# Recognition of a glutaredoxin-like protein by a helical minibinder

The target is a YruB-family glutaredoxin-like protein from the Patescibacteria group, and the sequence shown may be one domain of it.

Target sequence: MAMNIKMYSTPFCKYCKLAKEIFNKKNLSFEEIDITQNQKLMEEMLKKSNEMTVPVFDINGQILVGFNRTKLEEALVKVA

Starting minibinder, 67 residues: MSYIVAIVYIIAREVGGDREELIEFLEEFARRQPGRRGRFLYRVVRRLRRREITVEELEEMFRRELQ

In silico complex, binder last:
Amino acid sequence: MAMNIKMYSTPFCKYCKLAKEIFNKKNLSFEEIDITQNQKLMEEMLKKSNEMTVPVFDINGQILVGFNRTKLEEALVKVA
Amino acid sequence: MSYIVAIVYIIAREVGGDREELIEFLEEFARRQPGRRGRFLYRVVRRLRRREITVEELEEMFRRELQ
Repeated sequence: MAMNIKMYSTPFCKYCKLAKEIFNKKNLSFEEIDITQNQKLMEEMLKKSNEMTVPVFDINGQILVGFNRTKLEEALVKVA
Repeated sequence: MSYIVAIVYIIAREVGGDREELIEFLEEFARRQPGRRGRFLYRVVRRLRRREITVEELEEMFRRELQ
């Protein structure tokens, strides 16, 4: 089963670091998208989240806004 | 301009009041921005260095602008 995980982030996002630790412990591949690299990346995030905040996760189409460990882990179980 | 303001707002929240961390980011970000965007960011850096504005004040000001 292929899992497609995207995380919209910035270099200073502490909760993004925690999320990466979770992904790494579970041996999950993910794409980190730094919204400070160009405007189009932030616009992609905003279309999904409607909020100016990071992290934003896209896990096989399921959008999670902000960091909540329980919700994140639940989303990861559903697609695993 | 709304992109630049949004990024500054998001980063200001993430650095948790750390002036030096925000300045370091803004200088690097400004180098990547052409023309007026870069000049605007360098002015923000100057005000932070001179302690004319705090990180918290900048965060609030930009939050209101994005409203």

The site spans three target loops, around Phe12, Thr36 and Met52, and neighbouring helical residues such as target Lys14, Gln39 and Met42. All structures and binding effects described here, however plausible, are computed rather than measured. Below, target residues are labelled as such, and all others belong to the binder.

## 1. p.Ile7Leu and p.Glu14Asn

In helix 1, Ile7 rests against target Ile35 and Thr36, while Glu14 hydrogen-bonds to target Thr10 and contacts target Phe12 and Cys13. Predicted affinity falls relative to the starting design. Leu7 keeps the same partners, but Asn14 only grazes the surface, perhaps because it is shorter.

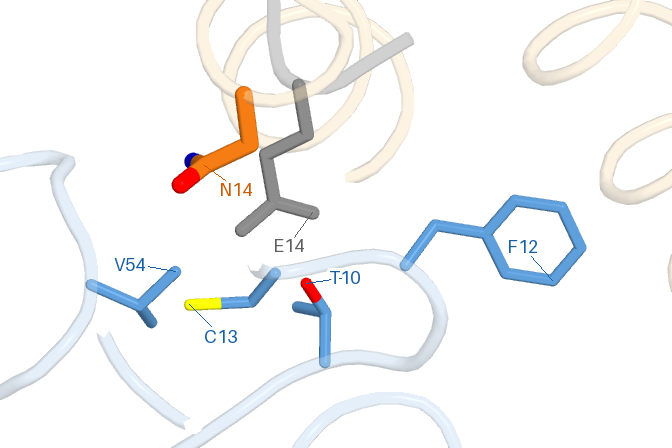
Mutation p.Glu14Asn, with the old side chain in gray, the new in orange, and target Thr10, Phe12, Cys13 and Val54 in blue. In every panel, a dashed line is a polar contact in that particular model; some don't hold up in repeat predictions, and the text doesn't count them.

## 2. p.Ile7Leu, p.Arg13Lys and p.Glu14Gln

The same positions change along with Arg13, which brushes target Met52 and Thr53. This mutant also lowers predicted affinity. Gln14 preserves the glutamate's contacts, Lys13 bonds to the backbone of target Met52, and Leu7 reaches target Met42. Losing the charge at position 14, or Arg32's bond to target Thr36, may outweigh these gains.

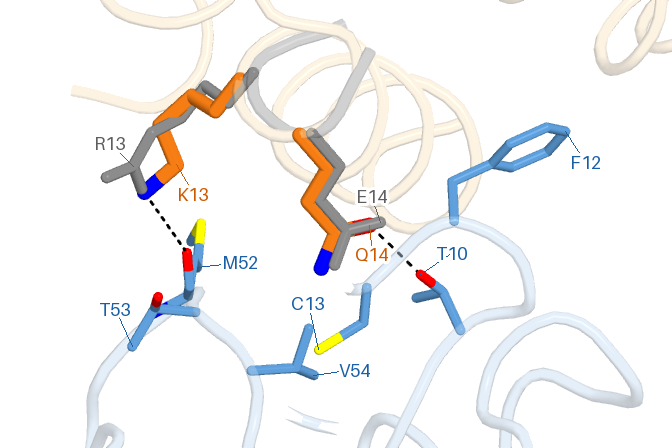
Mutations p.Glu14Gln and p.Arg13Lys beside target Thr10, Phe12 and Met52.

## 3. p.Glu14Phe, p.Phe29Asn and p.Arg32Gln

Glu14 lies against target Thr10. In helix 2, Phe29 skims target Thr36 and Arg32 bonds to that residue's backbone. Predicted affinity falls sharply, and the complex cannot be modelled reliably, so no contacts explain the loss.

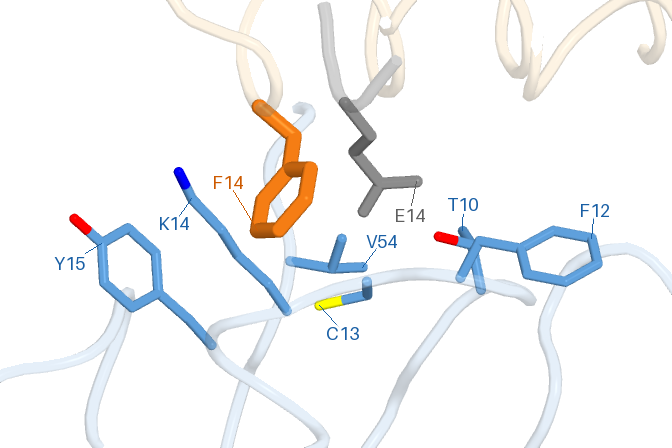
Mutation p.Glu14Phe among target Thr10, Phe12, Cys13 and Tyr15.

## 4. p.Ile10His and p.Glu14Phe

The same replacement of Glu14 accompanies a change to Ile10, the helix 1 neighbour of target Met52. The result is a steep fall in predicted affinity, with no dependable binding geometry. Phe14, shared with the previous mutant, may be too bulky, although it is never tested alone.

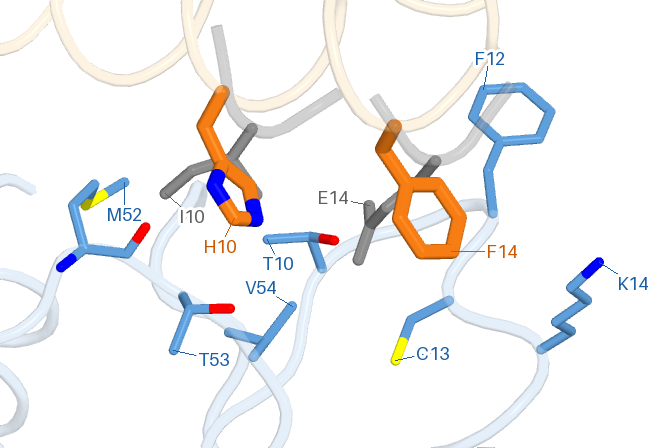
Mutations p.Glu14Phe and p.Ile10His near target Phe12, Cys13 and Met52.

## 5. p.Ile10Leu and p.Phe25Gln

Ile10 touches target Met52, and Phe25 in helix 2 spans target Phe12 and Thr36. Here predicted affinity falls. Leu10 adds target Thr53, but Gln25 leaves target Thr36, and Ile11 and Glu14 part from target Thr10. Altered branching at position 10 or reduced nonpolar packing could be responsible.

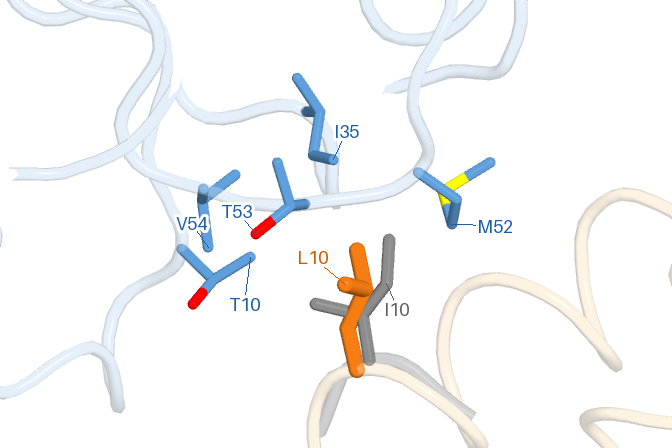
Mutation p.Ile10Leu with target Ile35, Met52, Thr53 and Val54.

## 6. p.Phe25Asp and p.Gln33Lys

Aspartate replaces the ring lying on target Phe12 and Thr36, and lysine replaces Gln33, a loop residue without a lasting target partner. Predicted affinity is about unchanged, and neither mutation is kept.

Asp25 still touches target Phe12, now joined by Glu28 and Phe29. Lys33 bonds to the backbone of target Thr36, and Glu21 forms a salt bridge with target Lys14. These gains may balance lost contacts with target Thr10.

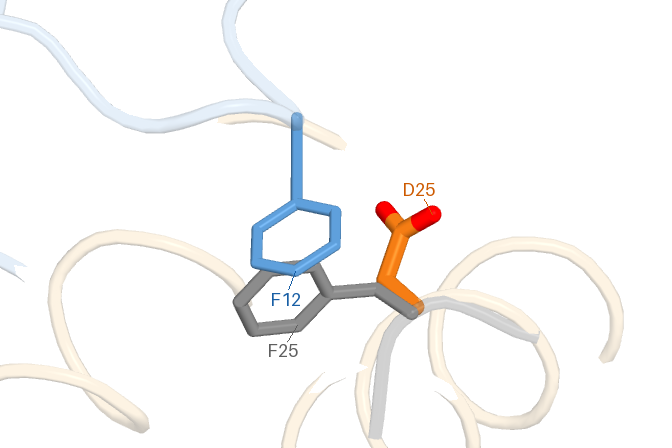
Mutation p.Phe25Asp at target Phe12, with the old binder laid onto the new pose.

## 7. p.Ile11Val and p.Glu21Leu

Ile11 in helix 1 meets target Thr10 and Phe12, and Glu21 in helix 2 touches the same ring. Predicted affinity holds roughly steady, and the starting design stays. Both replacements retain their partners. Glu14 loses its hydrogen bond to target Thr10, suggesting that this bond is dispensable.

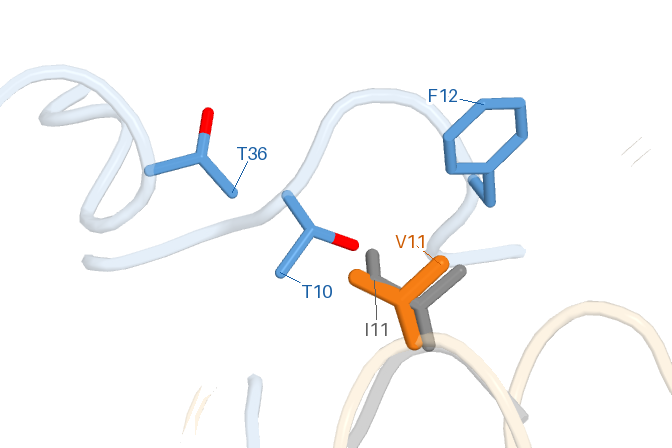
Mutation p.Ile11Val beside target Thr10, Phe12 and Thr36.

## 8. p.Tyr3Thr and p.Ile10Val

Tyr3, early in helix 1, bonds to the backbone of target Ile35 and Thr36 and lies against target Asn38, Gln39 and Met42. Ile10 contacts target Met52. With both shortened, predicted affinity falls. Thr3 bonds to target Glu43 and Val10 adds target Val54, but these apparently cannot replace tyrosine's reach to the loop backbone.

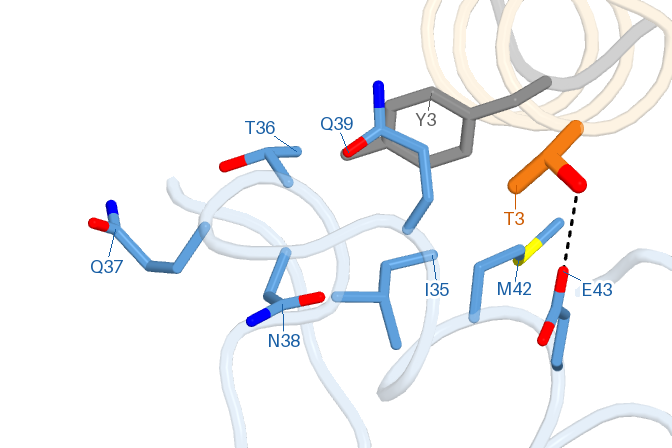
Mutation p.Tyr3Thr with target Ile35, Thr36, Gln39, Met42 and Glu43.

## 9. p.Ile7Phe, p.Ile10Met and p.Glu21Trp

These positions cover the site: Ile7 on target Ile35 and Thr36, Ile10 on target Met52, and Glu21 on target Phe12. A large fall in predicted affinity follows. The binder's placement is uncertain, so crowding by the new rings is only a conjecture.

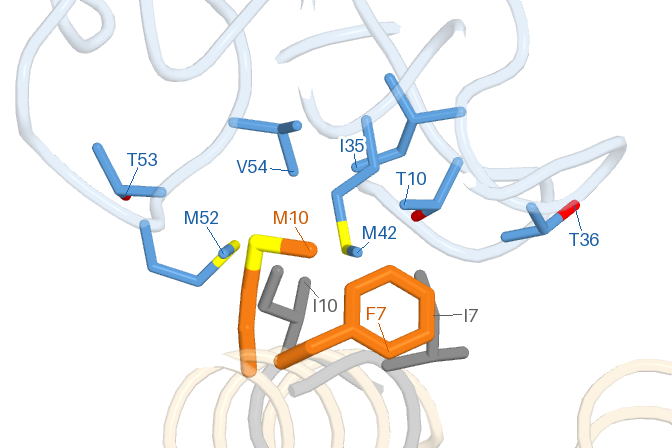
Mutations p.Ile10Met and p.Ile7Phe near target Ile35, Thr36 and Met52.

## 10. p.Ile10Gly, p.Ile11Trp and p.Val15Leu

Along helix 1, Ile10 meets target Met52, while Ile11 and Val15 both contact target Phe12. Predicted affinity falls far, and no convincing complex emerges. Glycine removes a packing side chain and tends to weaken helices, while tryptophan may overfill its space.

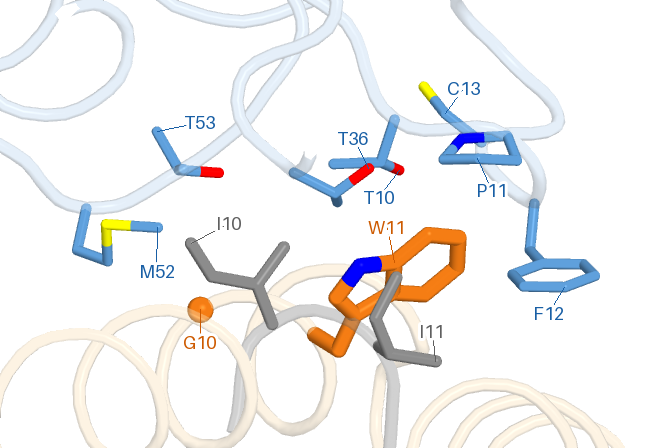
Mutations p.Ile11Trp and p.Ile10Gly with target Thr10, Phe12 and Met52.

## 11. p.Ile7Leu, p.Phe25Asp and p.Phe29Leu

Ile7 contacts target Ile35 and Thr36, Phe25 spans target Phe12 and Thr36, and Phe29 scarcely reaches target Thr36. Predicted affinity rises, and all three mutations are carried forward in the best design so far.

Leu7 adds target Met42, Asp25 stays on target Phe12, and Leu29 bridges target Phe12 and Thr36. As in mutant 6, Glu21 pairs with target Lys14, Glu28 meets target Phe12, and contacts with target Thr10 disappear. Leu29 plausibly takes over the packing vacated by Phe25, though no mutation can be credited alone.

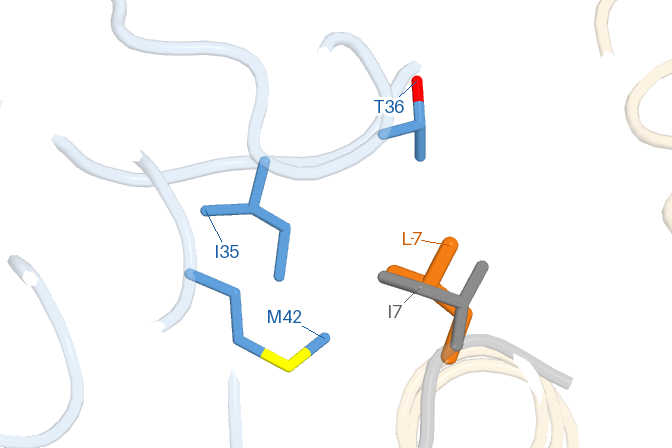
Mutation p.Ile7Leu against target Ile35, Thr36 and Met42.

## 12. p.Ile10Leu, p.Asp25Glu and p.Leu66Gln

Ile10 now touches target Met52 and Val54, Asp25 meets target Phe12, and Leu66 in helix 4 leans on target Met52. Against the best design so far, predicted affinity falls steeply. Leu10 trades target Val54 for target Thr53, Glu25 keeps its partner, and Gln66 almost loses contact. Poorer nonpolar cover for target Met52 is a likely contributor.

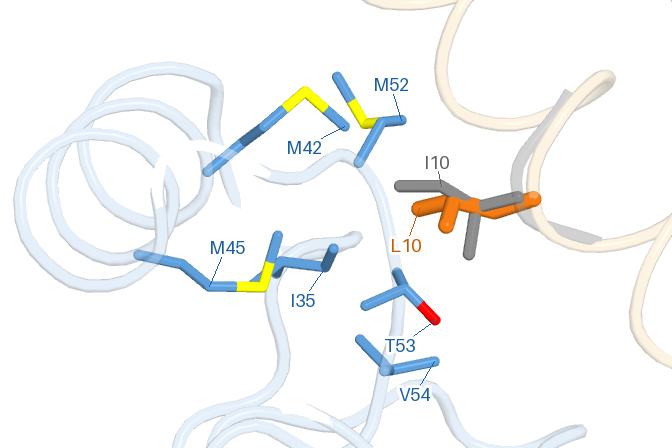
Mutation p.Ile10Leu among target Met42, Met52, Thr53 and Val54.

## 13. p.Tyr3Leu, p.Leu7Tyr and p.Arg13Asn

Tyr3 bonds to the backbone of target Ile35, Thr36 and Asn38, and Leu7 packs alongside on target Ile35, Thr36 and Met42. Arg13 bonds to the backbone of target Met52. The mutant shows a large fall in predicted affinity and cannot be placed reliably. Leucine lacks tyrosine's hydroxyl and asparagine lacks arginine's reach, so backbone recognition may suffer.

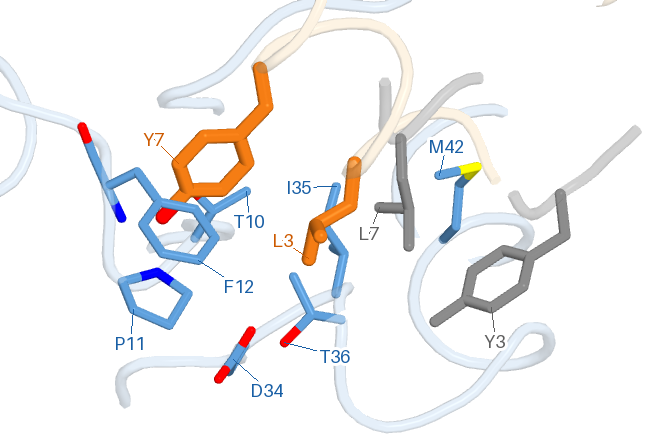
Mutations p.Tyr3Leu and p.Leu7Tyr, laid onto the earlier pose, near target Ile35, Thr36 and Met42.

## 14. p.Tyr3Phe, p.Ile10Phe and p.Asp25Gln

Tyr3 bonds to the backbone around target Thr36, Ile10 rests on target Met52 and Val54, and Asp25 borders target Phe12. Again predicted affinity falls sharply. Phe3 packs but makes no hydrogen bonds, Phe10 meets target Ile35 as Leu7 loses it, and Gln25 keeps its partner while Glu21's salt bridge disappears. Broader packing seemingly cannot repay the lost polar interactions.

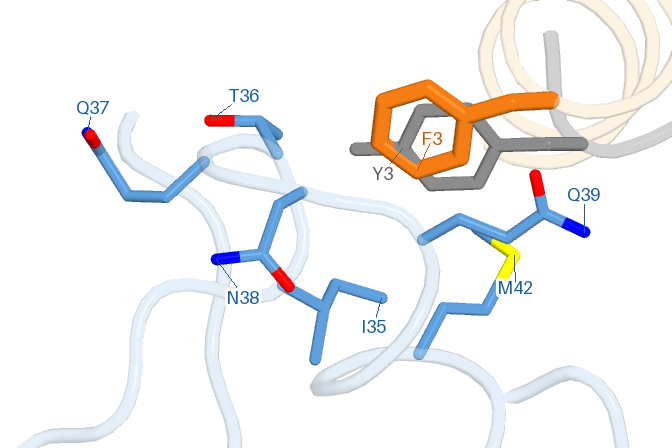
Mutation p.Tyr3Phe beside target Ile35, Thr36, Asn38 and Met42.

## 15. p.Glu14Trp, p.Glu21Asp and p.Glu28Phe

Glu14 now only grazes target Cys13, Lys14 and Val54, whereas Glu21 pairs with target Lys14 and Glu28 contacts target Phe12. Replacing these glutamates makes predicted affinity fall heavily. Without a trustworthy pose, added bulk and reduced negative charge near the target lysine remain untested explanations.

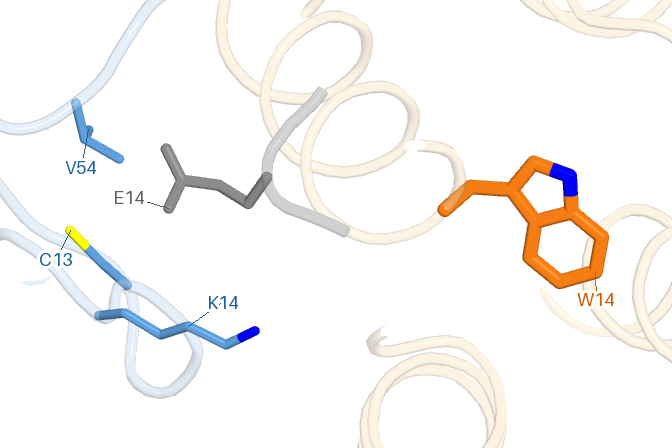
Mutation p.Glu14Trp, laid onto the earlier pose, with target Cys13, Lys14 and Val54.

## 16. p.Ala6Leu, p.Leu29Ile and p.Arg32Tyr

Ala6 in helix 1 sits against target Met42 and Met52, Leu29 bridges target Phe12 and Thr36, and Arg32 touches target Pro11. Predicted affinity falls a long way. Leu6 keeps both methionines and Tyr32 bonds to target Thr36, but Ile29 loses that threonine and Tyr3 its bond to target Asn38. The larger residue at position 6 may nudge helix 1 out of place.

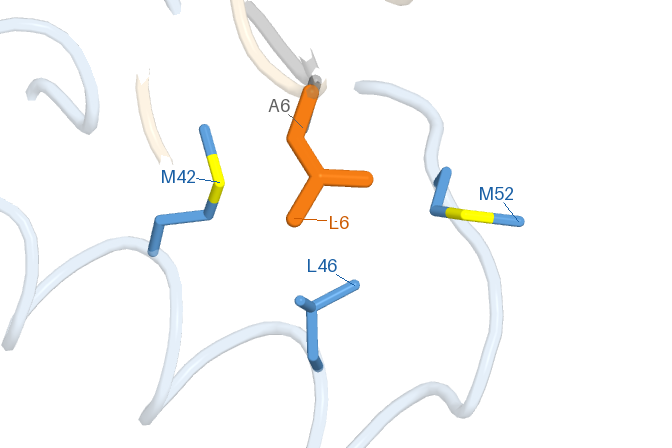
Mutation p.Ala6Leu among target Met42, Leu46 and Met52.

## 17. p.Gln33Lys and p.Arg37Asp

Gln33 now bonds to the backbone of target Thr36, and Arg37 in helix 3 brushes target Gln39. Predicted affinity hardly moves, and the mutations are not kept. Lys33 preserves the bond and Asp37 has no stable partner, consistent with a peripheral role for position 37.

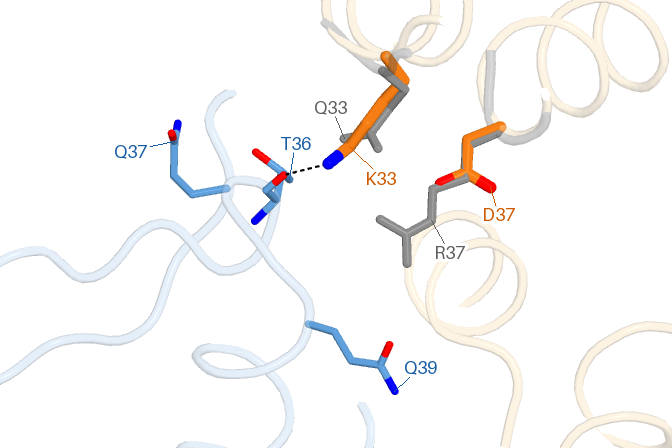
Mutations p.Gln33Lys and p.Arg37Asp near target Thr36, Gln37 and Gln39.

## 18. p.Met1Ser and p.Gln33Lys

Met1 has no persistent target contact, while Gln33 bonds to the backbone of target Thr36. Predicted affinity rises, and both mutations join the best design so far. Ser1 remains without a partner and Lys33 keeps the same bond, so the contacts do not explain the gain.

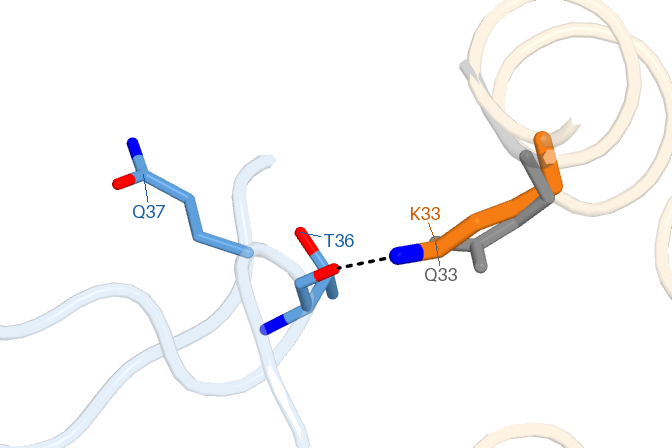
Mutation p.Gln33Lys beside target Thr36 and Gln37.

## 19. p.Glu14Leu and p.Asp25Met

Glu14 lightly touches target Cys13, Lys14, Tyr15 and Val54, and Asp25 contacts target Phe12. The fall in predicted affinity is large. Leu14 settles on target Cys13 and Val54, and Met25 keeps its partner, but Ile10 loses target Thr53 and Val54, and Arg32 leaves target Pro11. Disturbed packing and lost negative charge may both matter.

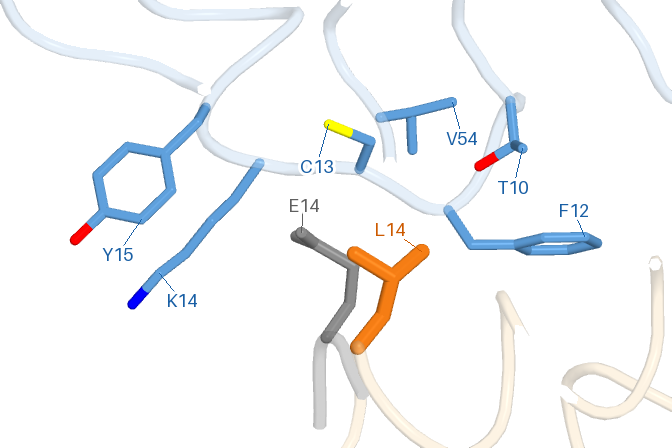
Mutation p.Glu14Leu with target Cys13, Lys14, Tyr15 and Val54.

## What the target asks of a binder

The best design overall is mutant 18, carrying p.Met1Ser, p.Ile7Leu, p.Phe25Asp, p.Phe29Leu and p.Gln33Lys. Its predicted affinity is far above that of the starting design, and its interface is modelled with confidence.

Final sequence: SSYIVALVYIIAREVGGDREELIEDLEELARRKPGRRGRFLYRVVRRLRRREITVEELEEMFRRELQ

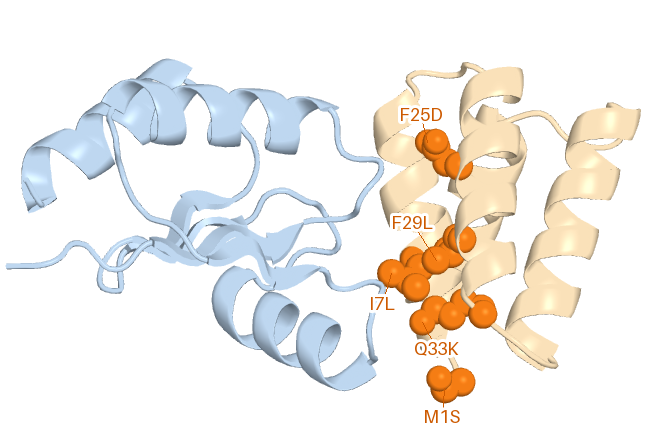
The final complex, with the target in pale blue, the binder in pale orange, and side chains that differ from the start as orange spheres.

Because every mutant combines changes, preferences at single positions are inferences. On helix 1, the predictions favor Tyr3, whose ring packs while its hydroxyl can reach the backbone around target Thr36. They favor a small Ala6 and medium aliphatic side chains at Leu7, Ile10 and Ile11, facing the target's nonpolar Phe12, Ile35, Met42, Met52 and Val54. Tyr9 and Leu66 help enclose target Met52, and Arg13 bonds to its backbone.

On helix 2, they favor Asp25 together with Leu29 around target Phe12, supported by Glu28, with Glu21 pairing with target Lys14. Arg32 rests on target Pro11, and a hydrogen-bond donor at position 33 reaches the backbone of target Thr36.

The predictions argue against replacing Tyr3, Ile10 or even the lightly engaged Glu14, since every mutant that does so loses predicted affinity. They also disfavor aromatic bulk at positions 7, 10, 11 and 14, where a close fit appears to count for more than a larger side chain.